# Mutations in a minibinder against an actinomycete glyoxalase-family protein

The binder covers a patch of helix, strands and loops on a glyoxalase/fosfomycin resistance/dioxygenase domain-containing protein from Actinomycetes. This surface mixes aromatic rings and methionines with accessible backbone groups. All structures and binding outcomes described here are computed, and none comes from an experiment.

Target sequence: MTVQLRAYLNFPGTTREALETYRDIFGGELILSTFGEFHAVPEGHEAAGKIMHAELTTEHFVLNAADAIPDMHPVTIGDNVNLALMGTGEEDLAALTAIFDRLAEGGEVEMPLQKQIWGDVYGAVVDRFAMHWMINVGGVGGDRGDAAGEEQAAPVADPTR

Starting binder, 74 residues: MNISEELFEELRKFAERNRDKDPDRLAPAGFIYVSYIAREKYPGVPKSELQLAFLIVNREFQELLRIWKEALRQ

Co-folded model of the target and the binder:
């Protein structure tokens, strides 16, 4: 038996567009099930085209999603959960930089993706579907490994501001 | 009929309406469907009673789908 944690996203009617966008960004297989296809609402109901359940399976993770139906199960958009993409090294940095730029299209960059005082490349963005993303890439050259004898590390206890 | 029996009957009808679908797609769809139907039919029922009914109904629905999947392999 294998236990898995999955993000199950609820969107206010934009699930199809969001997960199609994520498939284009991350790759993978997207399966969409509508309320109408599964006869979950009466014929002609305005929600018939809405997403009852979606699953995007990428090489690295699975995302599930559904549309909130205001008359039945309204959703409140919050900001207390973030999806974090974590990488290591220059290859991951290149891939995650491209991903960050794609997520930022039509969204709001909260923190530009750039080298931080603790050595990692970090950024944060809210995409155009209101999902909060963080990207952190460690193990990239410059501040620790490539400054041979010249950029002596700052004192370990130096608190960043 | 109690709440769990009524909800399972709705879920059984839902499964029958979708016998052309892959059972693996029907499992998550059924979970969502029963949640919506419970809110529509039982808006005043205490949360603890609905949660117990959901546990029973989802377990029975998974068994129904398991039997259905086994029959398809034959």
């Amino acid at each position: 038996m294998t236990v898995q944690l999955r993000a199950y996203l609820n969107f206010p009617g934009t699930t199809r567009e969001a997960l199609e966008t994520y498939r284009d960004i991350f790759g993978g297989e997207l399966i969409l099930s509508t309320f109408g296809e599964f006869h979950a609402v009466p014929e002609g109901h305005e929600a018939a085209g809405k997403i009852m359940h979606a699953e995007l399976t990428t090489e690295h993770f699975v995302l599930n999603a559904a549309d909130a139906i205001p008359d039945m199960h309204p959703v409140t958009i919050g900001d207390n959960v973030n999806l974090a993409l974590m990488g290591t090294g220059e290859e991951d940095l290149a891939a995650l930089t491209a991903i960050f730029d794609r997520l930022a299209e039509g969204g709001e960059v909260e923190m530009p993706l750039q080298k931080q005082i603790w050595g990692d490349v970090y950024g944060a963005v809210v995409d155009r579907f209101a999902m909060h993303w963080m990207i952190n890439v460690g193990g990239v050259g410059g501040d620790r490994g490539d400054a041979a004898g010249e950029e002596q590390a700052a004192p370990v206890a130096d608190p960043t501001r | 009929m109690n709440i769990s029996e009524e909800l399972f009957e709705e879920l059984r009808k839902f499964a029958e309406r979708n016998r052309d679908k892959d059972p693996d797609r029907l499992a998550p769809a059924g979970f969502i469907y029963v949640s919506y139907i419970a809110r529509e039919k039982y808006p005043g029922v205490p949360k603890s009673e609905l949660q117990l009914a959901f546990l029973i109904v989802n377990r029975e629905f998974q068994e129904l789908l398991r039997i259905w999947k086994e029959a398809l392999r034959q």

Initially, the target's Phe38 is surrounded by binder residues Phe14 and Asn18 from helix 1, Lys21 from the following loop, and Arg25, Leu26 and Ala29 from helix 2. Helix 2 also places Pro28 against the target's His53, Ile32 against its Phe35 and Met52, and Tyr36 against its Met72. Each variant is made from the best design so far and compared with it.

## F14M

The F14M variant is predicted to lose affinity. Phe14 lies against the target's Phe38, Ala40 and Met52, and with methionine in its place the binder cannot be positioned reliably. A flexible thioether may fill this space less well than the ring, though that does not establish a need for an aromatic residue. The starting design is retained.

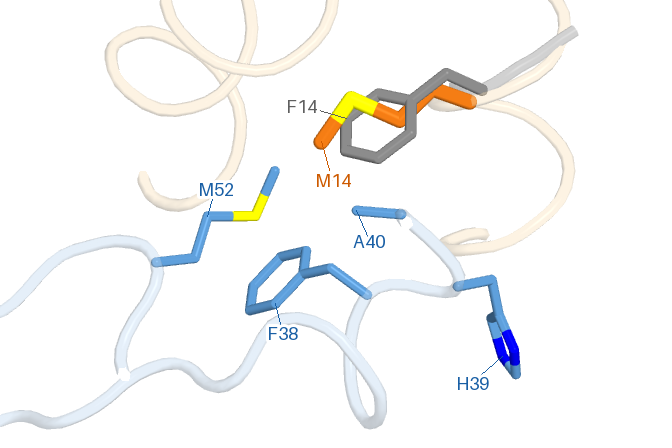
F14M laid onto the earlier pose, with the old side chain gray, the new one orange, and target Phe38, His39, Ala40 and Met52 blue. Here and below, any dashes link polar atoms that lie close in one sampled model; the text counts only contacts that most of the models share.

## R17W, A29R and I32A

In a word, the prediction for R17W with A29R and I32A is worse. Beforehand, binder Arg17 hydrogen-bonds to the target's His39 backbone, Ala29 meets its Phe38, and Ile32 covers its Phe35 and Met52. The variant has no dependable binding mode and is dropped. Crowding by arginine or loss of the isoleucine's nonpolar surface could each contribute.

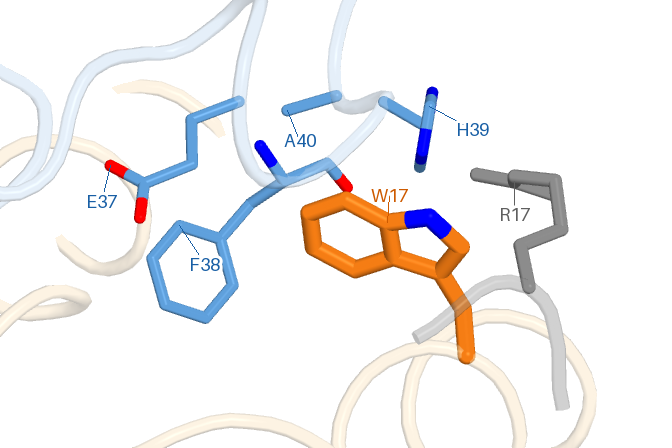
R17W laid onto the earlier pose, near target Glu37, Phe38, His39 and Ala40.

## I32L, Y36I and R39Y

Relative to the best design so far, I32L, Y36I and R39Y make a poorer predicted binder. All lie in helix 2, where Ile32 contacts target Phe35 and Met52, Tyr36 contacts target Met72, and Arg39 grazes target Met72 and His73. The new contacts are uncertain, but hydrophobic character alone appears insufficient along this face. None is kept.

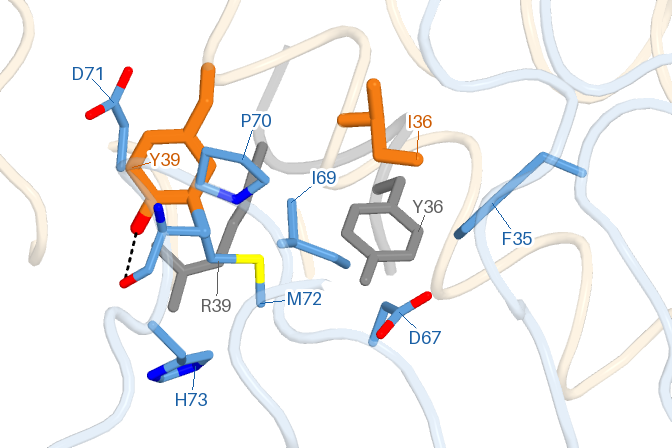
Y36I and R39Y, with target residues including Phe35, Ile69, Asp71, Met72 and His73.

## K21E, I32A and Y36F

Under K21E, I32A and Y36F, modelled binding is worse. Binder Lys21 hydrogen-bonds to the backbone of target Glu37, so glutamate could bring like charges together. Alanine trims the side chain covering target Phe35 and Met52, while phenylalanine removes a hydroxyl near target Met72. No clear placement emerges to distinguish these effects, and the starting design stands.

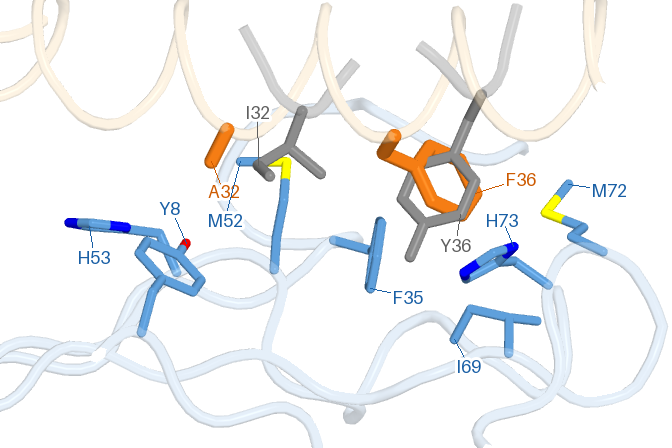
Y36F and I32A, with target residues including Phe35, Met52, Ile69 and Met72.

## R25L, P28Q and Y36F

The variant carrying R25L, P28Q and Y36F gains predicted affinity. Binder Arg25 gives up a salt bridge to target Glu37 and hydrogen bonds to the target's Ser33 and Leu32 backbone; leucine instead rests on its Phe38 and His53. Gln28 trades proline's contact with target His53 for a hydrogen bond to the target's Met52 backbone.

Where Tyr36 meets only target Met72, Phe36 also meets the target's Val41, Pro42, His45 and Ile69, a largely nonpolar pocket that plausibly suits a ring without a hydroxyl. Binder Ile32 replaces Phe14 against target Ala40, and Arg17 loses its hold on target His39. Credit cannot be divided among the mutations, and all three are carried forward.

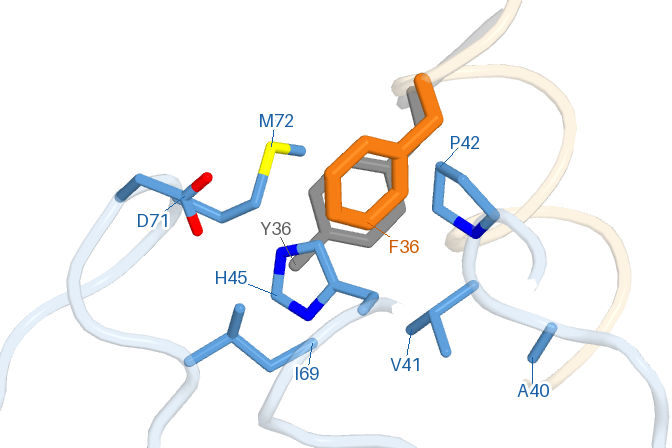
Y36F, with the old binder laid onto the new pose, among target Val41, Pro42, His45, Ile69 and Met72.

## F14I, D22E and F36Q

The computed verdict on F14I, D22E and F36Q is much worse. Binder Phe14 lies on target Phe38 and His39, loop residue Asp22 only brushes that Phe38, and Phe36 fills the nonpolar pocket. Burying a polar glutamine there is a likely penalty, although the variant's position is too uncertain to confirm it. The mutations are discarded.

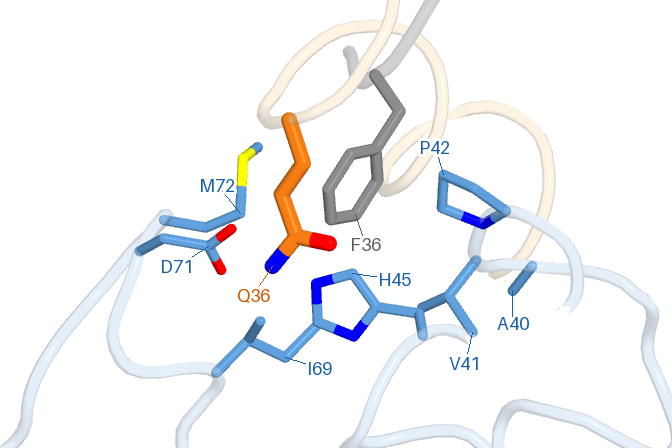
F36Q laid onto the earlier pose, among target Val41, Pro42, His45, Ile69 and Met72.

## R17K

Compared with the best design so far, R17K gives a better predicted binder. Arginine at this helix 1 position now hardly reaches target His39, whereas lysine settles against it. Both are positively charged, so the gain probably reflects the fit of a slimmer, unbranched side chain. Lys17 is adopted.

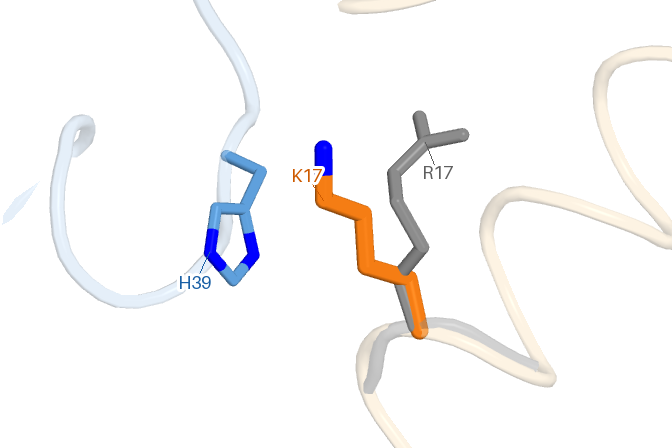
R17K beside target His39.

## Y33L, L64W and L72A

With Y33L, L64W and L72A, binding is expected to be far worse. Binder Tyr33 only skims target His39 and Ala40, and Leu64 and Leu72 in helix 3 make no lasting target contact. The variant cannot be placed with confidence, and these sparse contacts do not explain why. It is set aside.

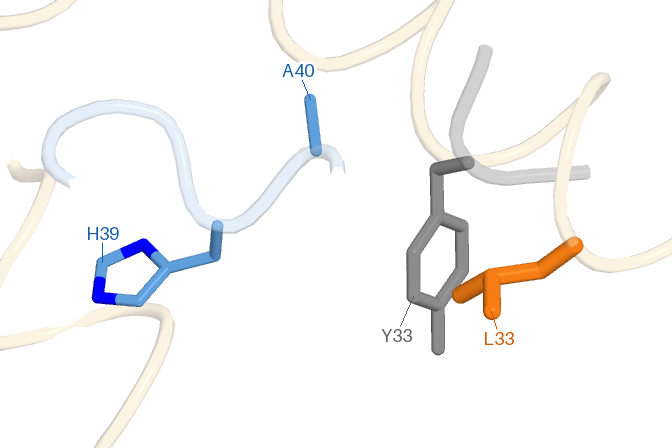
Y33L laid onto the earlier pose, beside target His39 and Ala40.

## F14N and Y33L

The F14N and Y33L variant gains affinity in the prediction. Asn14 exchanges the ring's packing on target Phe38 and His39 for a hydrogen bond to the His39 backbone. Leu33 lies against target Ala40, and their backbones form a hydrogen bond. Binder Lys21 also bonds to the target's Glu37 backbone, and Gln28 packs against its Met52. Smaller side chains may let the target's loop approach more closely. Both mutations are kept, so Leu33 is acceptable in this combination.

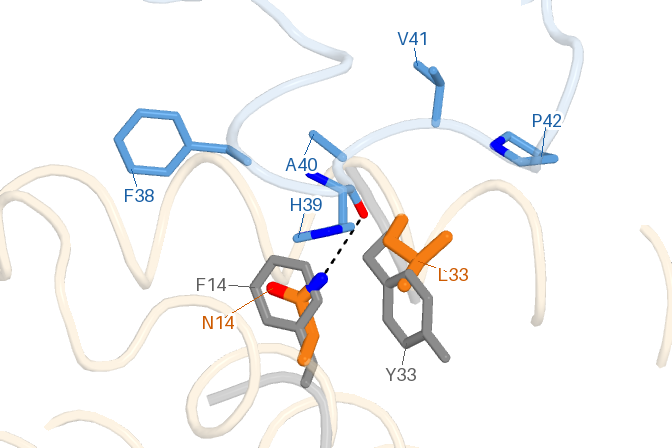
Y33L and F14N along target Phe38, His39, Ala40, Val41 and Pro42.

## L25F, L33V and R39Y

In short, L25F, L33V and R39Y are predicted to be far worse. Binder Leu25 fits against target Phe38, Met52 and His53, Leu33 against target Ala40, and Arg39 now bonds to the target's Asp71 backbone. The variant finds no convincing arrangement and is rejected. The rings may be too bulky, and valine is less suited to a helix than leucine.

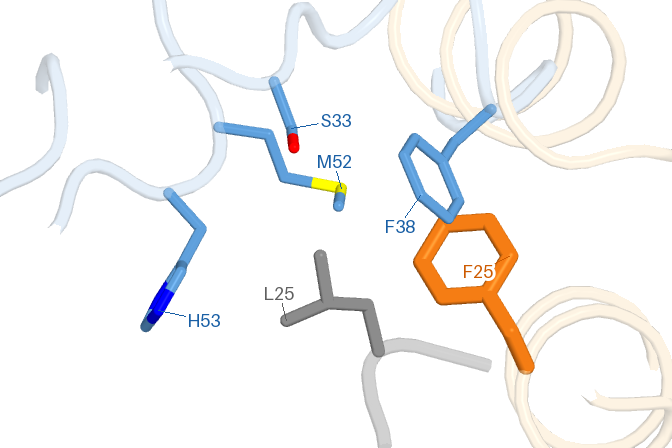
L25F laid onto the earlier pose, near target Ser33, Phe38, Met52 and His53.

## N2S, L33Y and Q62N

Against the best design so far, N2S, L33Y and Q62N yield a poorer modelled binder. Tyr33 preserves leucine's packing and backbone hydrogen bond with target Ala40, while binder positions 2 and 62 have no persistent target contact before or after. The contacts leave the decline unexplained, and Leu33 stays.

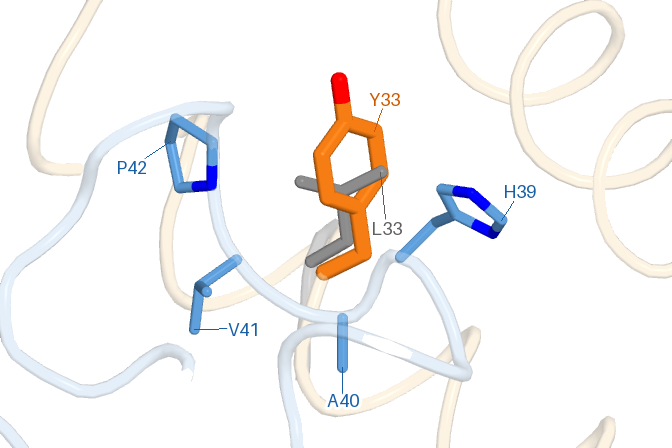
L33Y beside target His39, Ala40, Val41 and Pro42.

## E6V, S35E and L64W

Under E6V, S35E and L64W, predicted binding is better. Binder Ser35 scarcely reaches target Met72, but the longer glutamate lies along Met72 and His73 and hydrogen-bonds to that histidine. Binder Arg39 adds a bond to the target's Met72 backbone, while Lys21 loses its bond to the Glu37 backbone. Val6 and Trp64 make no stable target contact, so Glu35 is the most direct explanation, though it is not tested alone. All three are carried forward.

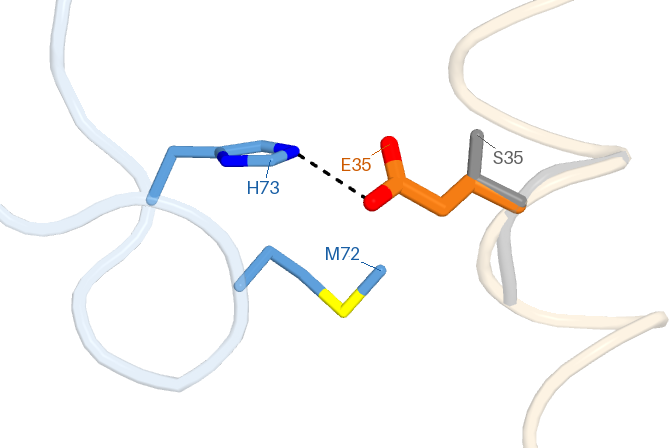
S35E beside target Met72 and His73.

## A29G, E35K and R39Q

The A29G, E35K and R39Q variant loses computed affinity. Binder Ala29 contacts target Phe38 and Met52, whereas glycine only grazes target Ala40 and Met52. Lys35 and Gln39 still touch target Met72, but the hydrogen bonds to its neighbor His73 and the Asp71 and Met72 backbones disappear. New contacts from Leu26 to target Phe38 and Gln28 to target Tyr8 apparently do not compensate, and the variant is dropped.

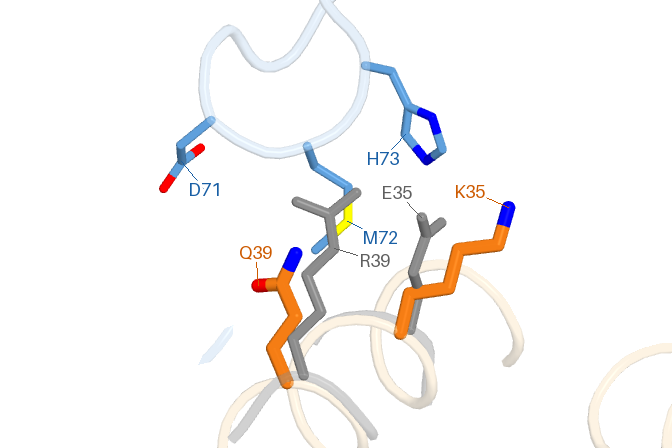
R39Q and E35K near target Asp71, Met72 and His73.

## N18M, K21Y and F36Y

Summed up, the prediction for N18M, K21Y and F36Y is much worse. Methionine cannot reproduce Asn18's hydrogen bonds to the target's Phe38 backbone and His39. Tyr21 replaces a lysine resting on target Phe38, and Tyr36 would bring a hydroxyl into the nonpolar pocket. Any of these might matter, as the resulting complex is poorly defined. None is retained.

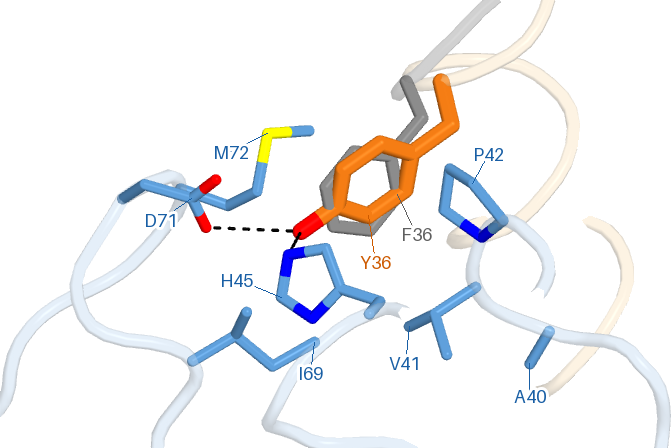
F36Y, with target residues including Val41, Pro42, His45, Ile69 and Met72.

## Q51D

Relative to the best design so far, Q51D makes a far poorer predicted binder. Neither side chain at this helix 3 position holds a target contact. Nevertheless, binder Asn18 loses its bond to target His39, and Leu33 loses its backbone bond with target Ala40 and its contact with Val41. Binder Leu26 and Ala29 gain packing on target Phe38 and Ala40, respectively. Aspartate, charged and a weak helix former, may disturb the binder's fold and shift the interface indirectly. Gln51 stays.

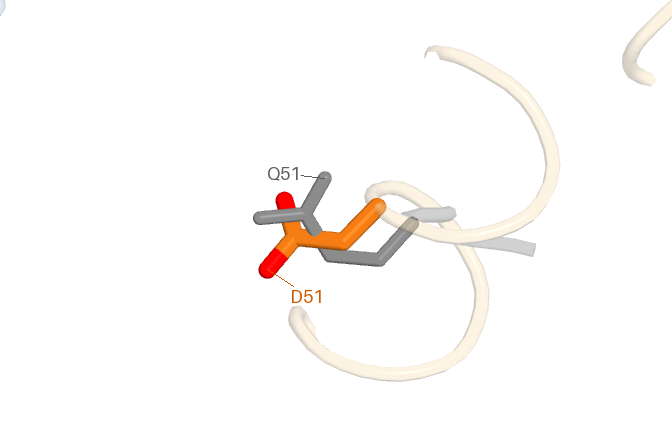
Q51D, with no target residue close enough to be drawn.

## E35Q and R39K

With E35Q and R39K, modelled binding is much worse. Gln35 keeps target Met72 but loses His73. Lys39 merely brushes target Asp71, giving up arginine's bonds to the Asp71 and Met72 backbones. Farther away, binder Asn14 and Asn18 lose their bonds to the target backbone and Leu33 leaves target Val41, although Lys21 gains a salt bridge to target Glu37. The carboxylate, the guanidinium or both seem to help seat the whole binder, and both are retained.

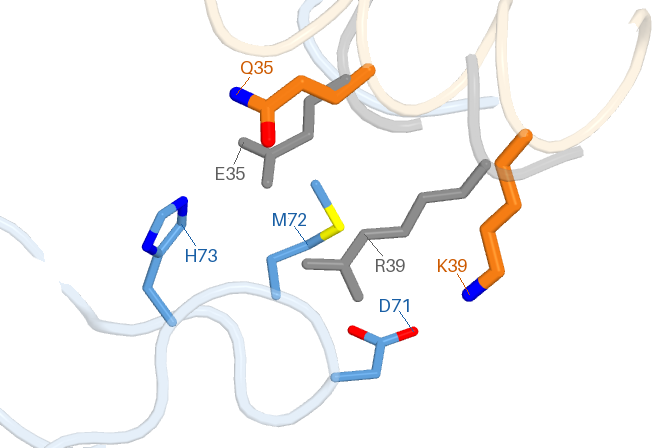
E35Q and R39K near target Asp71, Met72 and His73.

## L25F, I32T and R39Q

The L25F, I32T and R39Q variant is predicted to lose affinity sharply. Phenylalanine enlarges the side chain facing target Phe38, Met52 and His53, and threonine brings a hydroxyl to where Ile32 covers target Phe35, Ala40 and Met52. Glutamine removes the arginine that bonds to the target's Asp71 and Met72 backbones. Without a reliable placement, each remains only a possible cause. The variant is discarded.

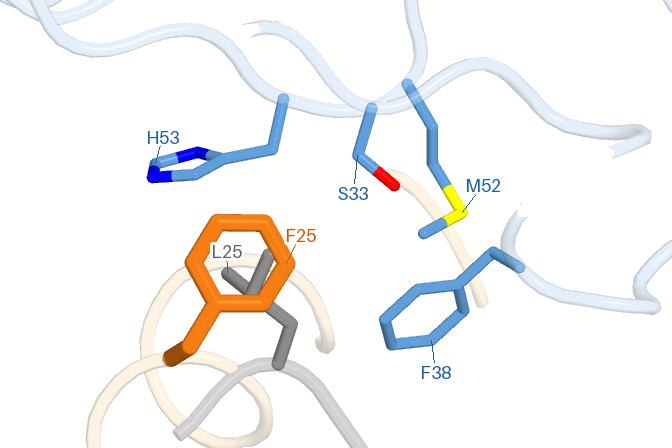
L25F near target Ser33, Phe38, Met52 and His53.

## The resulting design

The best design overall combines E6V, F14N, R17K, R25L, P28Q, Y33L, S35E, Y36F and L64W. It is predicted to bind far better than the starting design, and its interface is modelled with confidence.

Final sequence: MNISEVLFEELRKNAEKNRDKDPDLLAQAGFILVEFIAREKYPGVPKSELQLAFLIVNREFQEWLRIWKEALRQ

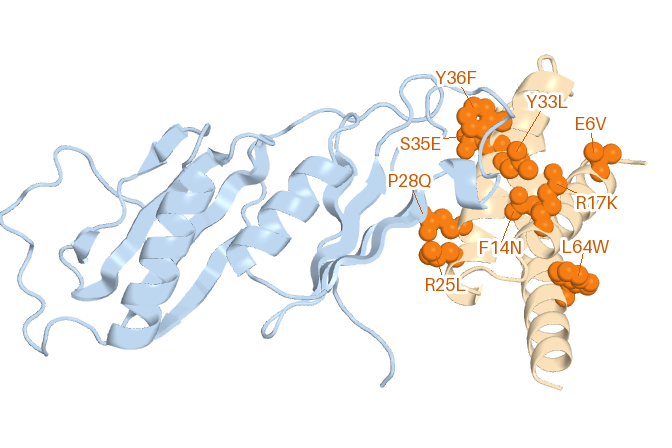
The final complex, with the target pale blue, the binder pale orange, and side chains that differ from the start as orange spheres.

## What this target wants from a binder

The predictions favor a nonpolar stripe along helix 2. Leu25 and Ala29 meet the target's Phe38 and Met52, Ile32 covers its Phe35, Ala40 and Met52, and Leu33 lies against its Ala40 and Val41. Phe36 occupies the pocket formed by target Val41, Pro42, His45, Ile69 and Met72.

Around this stripe, they favor polar side chains that reach the target's backbone and histidines. Asn14 and Asn18 supply short amides at target Phe38 and His39, with Lys17 packed alongside, and Gln28 reaches the target's Met52 backbone. At the other end, Glu35 bonds to target His73 and Arg39 to the target's Asp71 and Met72 backbones.

The predictions disfavor methionine at binder position 14 and aspartate at 51, each tested alone. They also disfavor combinations that enlarge Leu25, replace Ala29, shrink Ile32, make position 36 more polar, or exchange Glu35 and Arg39 even for similar residues, although the individual costs of those mutations remain unresolved.